Biochemist: This site mixes exposed leucine, proline and tyrosine side chains with charges of both signs, so a binder has to cover greasy surface while satisfying the polar groups beside it. The target is a metal-dependent phosphohydrolase, HD subdomain protein, and the binder is a 67-residue minibinder.

The target sequence: MDIKELLIWASQQAEIYVSPLGNRWLHVQSVVEKAREIGSVFNEEDRCYLIAAAYLHDIAYAPDLQRTGFHPIDGAYYLRQQEQERLASLVAYHSEARFEAELRGLSQELHQFEPEHSPVADALIYCDMMTNSKGDRVSFSERLADIYRRYDKNHIVSKAIHQAEPFLAEAVRRTEQRLTIHK

The starting binder, our first working design: MSDPDRRLRRRLRARFKTRAERRYYARRLLEEAQHSEHDPEYVRRAIVALLGDDDQPLLDQLLDALD

Structural biologist: All the structures and binding outcomes we discuss are computed, and none is measured.

Biochemist: Would the R11V/Y42R variant bind less well than the starting design?

Structural biologist: Yes, far less well, the prediction says. Binder R11, in helix 1, forms a salt bridge with target D64, while Y42, in helix 3, rests against target L21. The variant cannot be placed reliably on the target. Valine has no charge to pair and arginine is a poorer partner for leucine, so either substitution could be responsible.

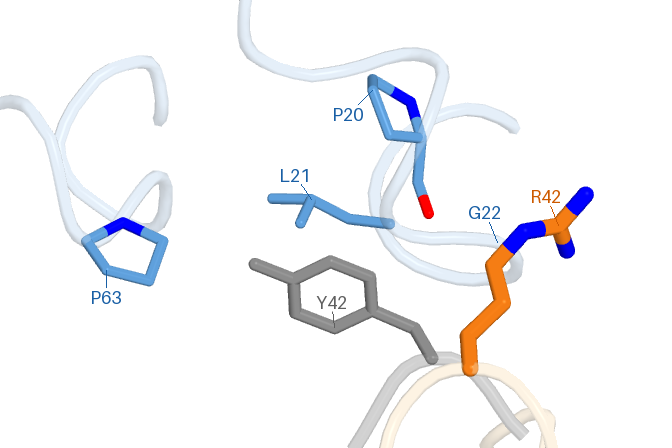
Y42R, laid onto the earlier design's pose near target P20, L21, G22 and P63, with the old side chain gray, the new one orange and target residues blue. In every panel, a dashed line is a polar contact in that particular model; the description keeps to bonds found in a majority of the models.

Biochemist: Any binding benefit from H35N?

Structural biologist: None, it's a large predicted liability. Binder H35, in helix 2, lies against target Y151 and makes a backbone hydrogen bond to target R150. With asparagine, no dependable binding arrangement emerges. Since asparagine offers the same backbone, I suspect the missing ring.

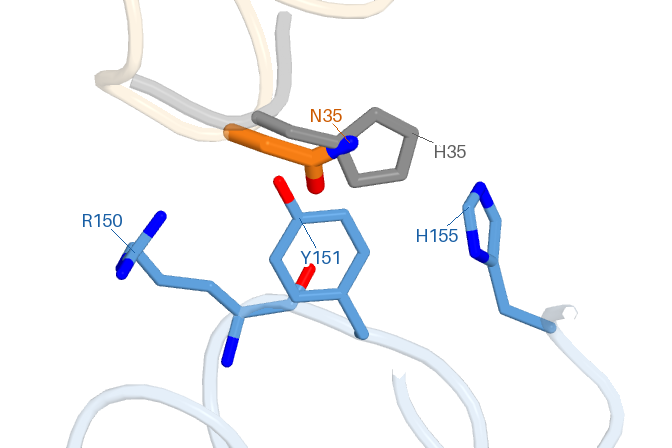
H35N beside target R150, Y151 and H155.

Biochemist: Is D39S an upgrade?

Structural biologist: No, it's modelled as a steep downgrade. D39 sits in the binder loop between helices 2 and 3, against target G22, and with serine the binder's position becomes uncertain. Aspartate's charge or reach may matter, though that modest contact hardly explains so large a loss.

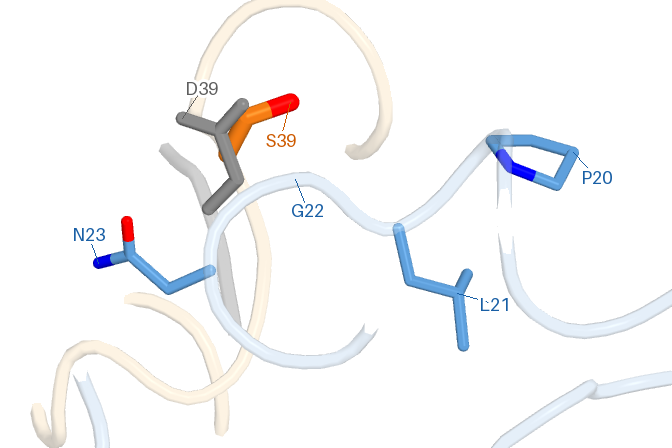
D39S with target P20, L21, G22 and N23.

Biochemist: Does R15D raise, lower or preserve binding?

Structural biologist: It lowers predicted binding sharply. Binder R15, in helix 1, lies along target D64 and hydrogen-bonds to the backbone of target Q66. It is also near the like charge of target R67, which might seem to invite an acid, yet the variant finds no convincing placement. Aspartate cannot donate that hydrogen bond and probably repels D64.

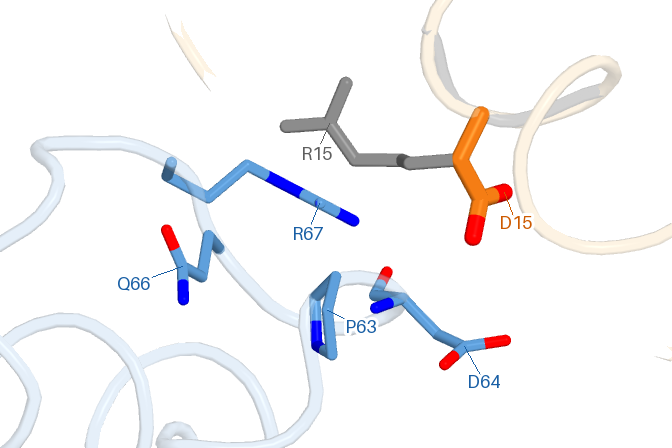
R15D, laid onto the earlier design's pose, with target P63, D64, Q66 and R67.

Biochemist: Would R28F bind less well than the working design?

Structural biologist: Yes, it's expected to bind much less well. From helix 2, binder R28 hydrogen-bonds to target Q66 and to the backbone of target G69, which it also leans on. Phenylalanine's side chain cannot make those bonds, plausibly why this complex is poorly defined.

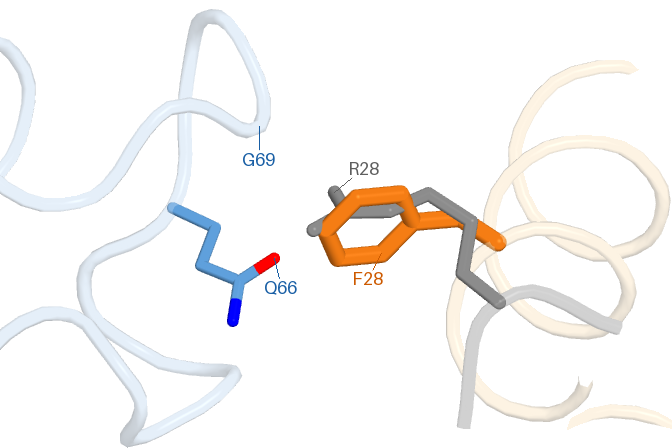
R28F next to target Q66 and G69.

Biochemist: Is there any benefit from M1S/R28F?

Structural biologist: None, the pair is a heavy computed liability. Binder M1, at the chain's tip, has no persistent contact with the target, and the placement is again unreliable. Serine there apparently does nothing to offset the loss of R28.

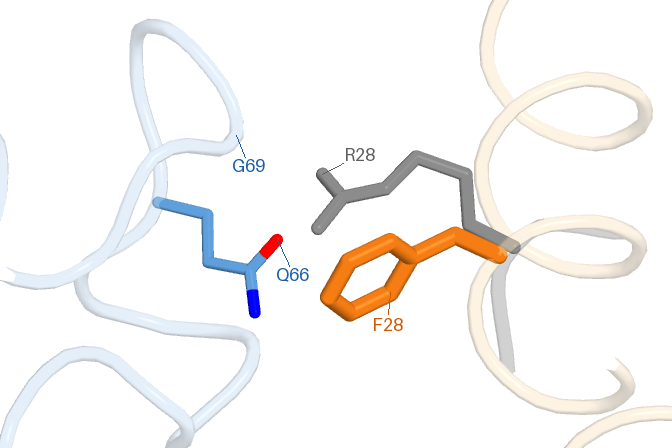
R28F in the M1S/R28F design, with target Q66 and G69.

Biochemist: Is R28A an upgrade?

Structural biologist: No, a major predicted downgrade, again without a trustworthy complex. Alanine gives up the hydrogen bonds to target Q66 and G69 without adding a ring, which suggests that crowding alone doesn't account for the phenylalanine result.

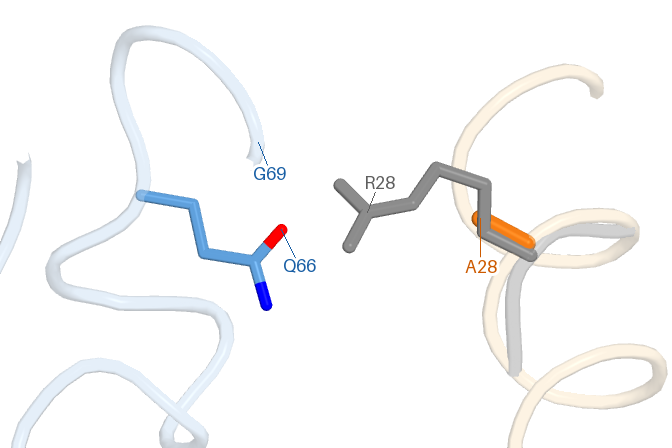
R28A, laid onto the earlier design's pose, with target Q66 and G69.

Biochemist: Does R28W raise binding, lower it or preserve it?

Structural biologist: It lowers it greatly in the model, and the binder has no clear seat. Tryptophan can donate a hydrogen bond, but its rigid, neutral ring seems unable to stand in for arginine at target Q66 and G69. The starting sequence remains the working design.

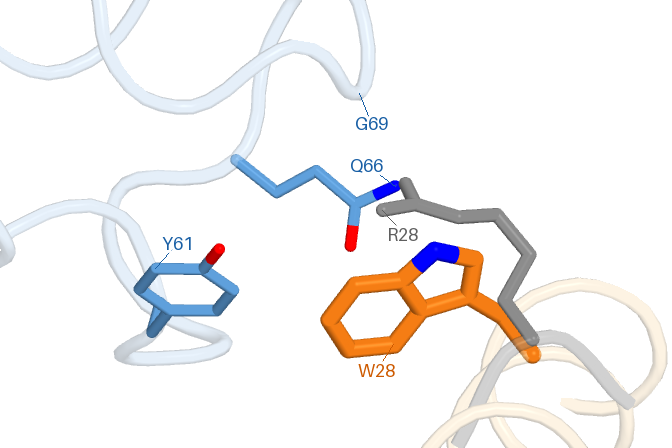
R28W among target Y61, Q66 and G69.

Biochemist: Would the H38Y variant bind less well?

Structural biologist: No, it's predicted to bind far better, and it becomes the working design. Binder H38, in the loop, nestles against target L21 and Y61. Tyrosine keeps those contacts and adds hydrogen bonds to target Q66 and the Y61 backbone, presumably through its far-reaching hydroxyl.

Its neighbors gain too. Binder E37 now hydrogen-bonds to target Y61, and binder D39 to the side chain and backbone of target N23, although binder E31 loses its bond to target H155. My reading is that tyrosine seats the whole loop more snugly.

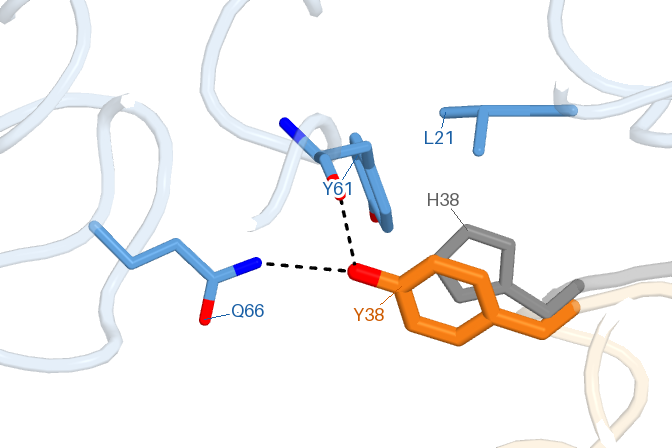
H38Y with target L21, Y61 and Q66.

Biochemist: With Y38 in place, any benefit from R28F?

Structural biologist: Yes, a predicted benefit, so the working design is now R28F/H38Y. In this background binder R28 hydrogen-bonds to target Q66 and rests on target G69, whereas phenylalanine only grazes them. Those contacts don't explain the gain. Perhaps Y38, which also bonds to Q66, anchors the binder well enough to make arginine dispensable. The same substitution is very costly in the starting design, so its effect depends on its surroundings.

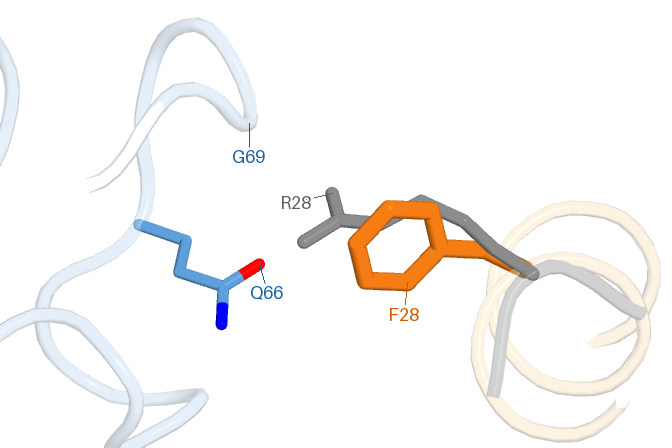
R28F in the Y38 background, near target Q66 and G69.

Biochemist: Is R15I/F28Y an upgrade?

Structural biologist: No, a severe downgrade by prediction. Binder R15's contact with target D64 and its bond to the Q66 backbone disappear, and neither I15 nor Y28 engages the target consistently. The binder shifts, its Y25 no longer lies against target Q66, and its D39 loses the hydrogen bonds to target N23. Given R15D, I suspect the missing arginine, but this design cannot separate the substitutions.

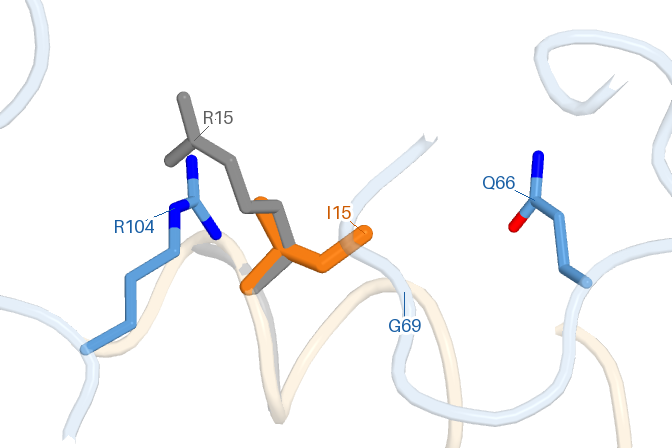
R15I, with the old binder laid onto the new pose, and target Q66, G69 and R104.

Biochemist: Tell me whether R45M raises, lowers or preserves binding.

Structural biologist: It roughly preserves predicted binding. Binder R45, in helix 3, only brushes target P20, and methionine makes no lasting contact. Elsewhere, binder F28 settles against target Q66 while binder Y25 loses its hydrogen bond to that residue. Position 45 looks peripheral, and the working design keeps arginine.

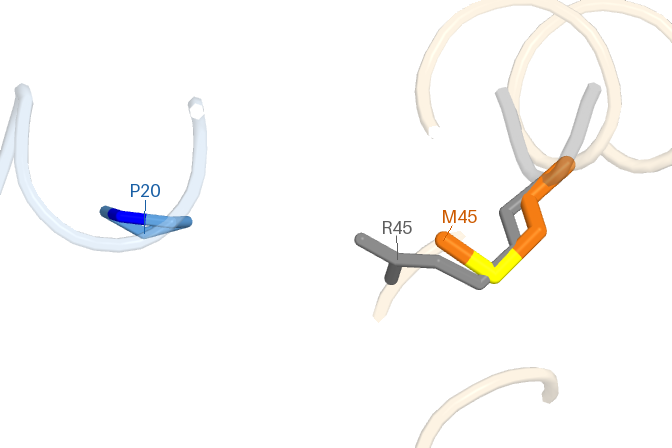
R45M near target P20.

Biochemist: Would E37I bind less well than the working design?

Structural biologist: Yes, computed binding is far weaker. Binder E37, in the loop, forms salt bridges with target R24 and R150 and a backbone hydrogen bond to R24. It also hydrogen-bonds to target Y61 and Y151 and sits against Y151. Isoleucine merely rests on Y61, and added contact between binder R11 and target D64 doesn't compensate. A hydrocarbon side chain probably leaves this cluster of positive charges and hydroxyls without a partner.

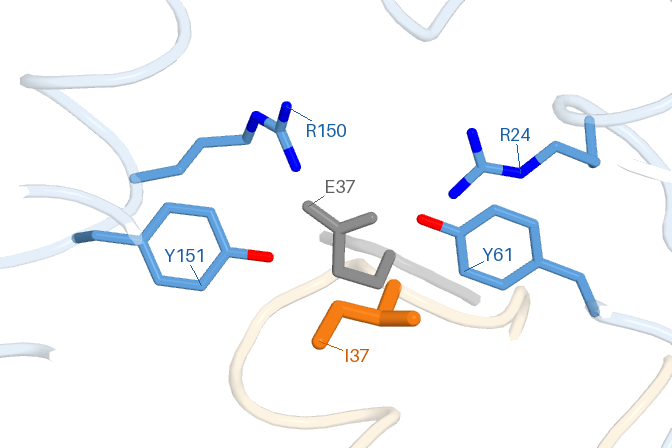
E37I surrounded by target R24, Y61, R150 and Y151.

Biochemist: Does D39F bring any benefit?

Structural biologist: None, it's a serious liability in the model, and the binding geometry becomes uncertain. In the working design, binder D39 fits against target N23 and hydrogen-bonds to its backbone and side chain. A phenyl ring cannot replace those bonds. Small, polar serine also fares badly in the starting design, so the carboxylate itself may be what counts.

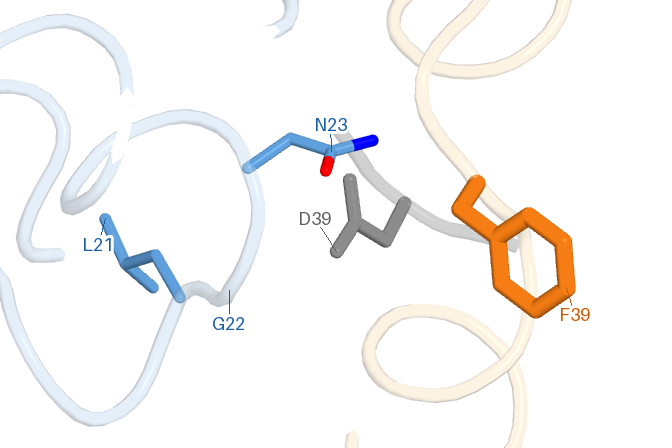
D39F, laid onto the earlier design's pose, with target L21, G22 and N23.

Biochemist: Is R11Y/H35W an upgrade?

Structural biologist: No, it's expected to be a big downgrade, with no well-defined complex. Tyrosine cannot reproduce binder R11's salt bridge to target D64, and tryptophan may be too bulky where binder H35 meets target R150 and Y151. Either or both could be to blame.

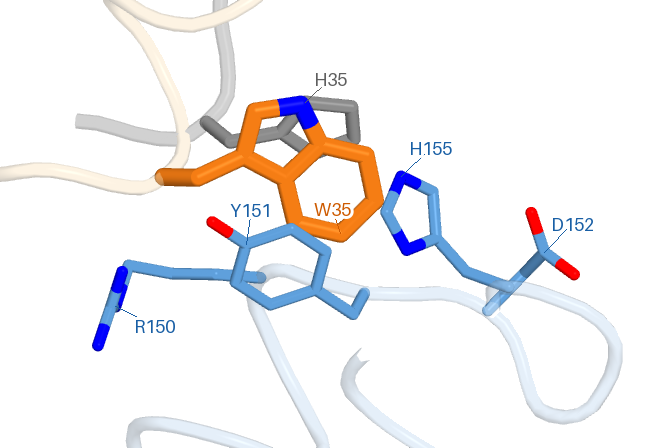
H35W, laid onto the earlier design's pose, with target R150, Y151, D152 and H155.

Biochemist: Does P4F/S36G raise, lower or preserve binding?

Structural biologist: It raises predicted binding, and both substitutions join the working design. Binder P4, in helix 1, has no regular contact with the target, but phenylalanine reaches target P20, and aromatic faces pair well with proline rings. Binder position 36, in the loop, just skims target S133 and R150 as either serine or glycine. The new ring contact is a plausible cause, but glycine might also ease the loop's turn, and neither substitution appears alone.

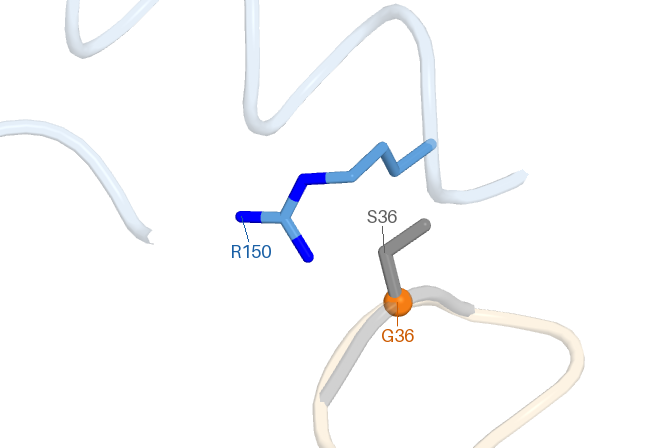
S36G beside target R150.

Biochemist: Which design comes out best overall?

Structural biologist: The one carrying P4F/R28F/S36G/H38Y. It is predicted to bind far better than the start, with a confidently modelled interface.

Its sequence: MSDFDRRLRRRLRARFKTRAERRYYARFLLEEAQHGEYDPEYVRRAIVALLGDDDQPLLDQLLDALD

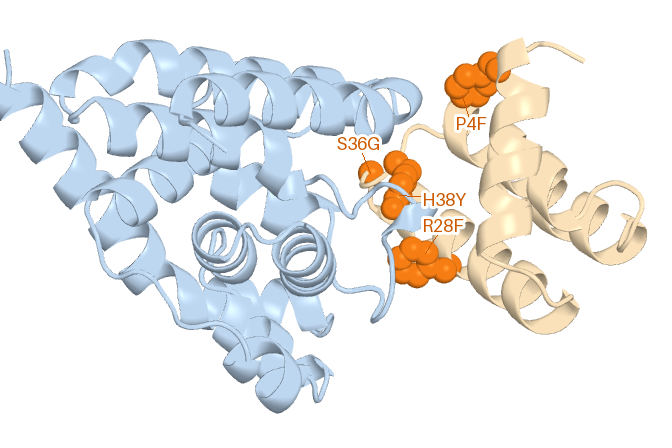
The whole final complex, with the target pale blue, the binder pale orange and the side chains that differ from the start as orange spheres.

Biochemist: So what does this target want from a binder?

Structural biologist: The predictions favor an interface centered on the binder's loop. That means glutamate at 37 for target R24, R150 and the nearby tyrosines, tyrosine at 38 to cover target L21 and Y61 while bonding to Q66, and aspartate at 39 for target N23. Just before the loop, they favor histidine at 35 against target Y151.

In helix 1, they favor arginine at 15 for target D64 and the Q66 backbone. The best design also keeps R11 paired with target D64, L12 and Y25 on target P63, and Y42 on target L21, though no variant isolates their contributions. Binder F4, on target P20, and G36 are favored as a pair. Phenylalanine at 28 helps only in the design with Y38, and position 45 tolerates methionine.

The predictions argue against trading the loop's acids for hydrophobic side chains, putting serine at 39 or asparagine at 35, reversing the charge at 15, or removing R28 while position 38 is still histidine.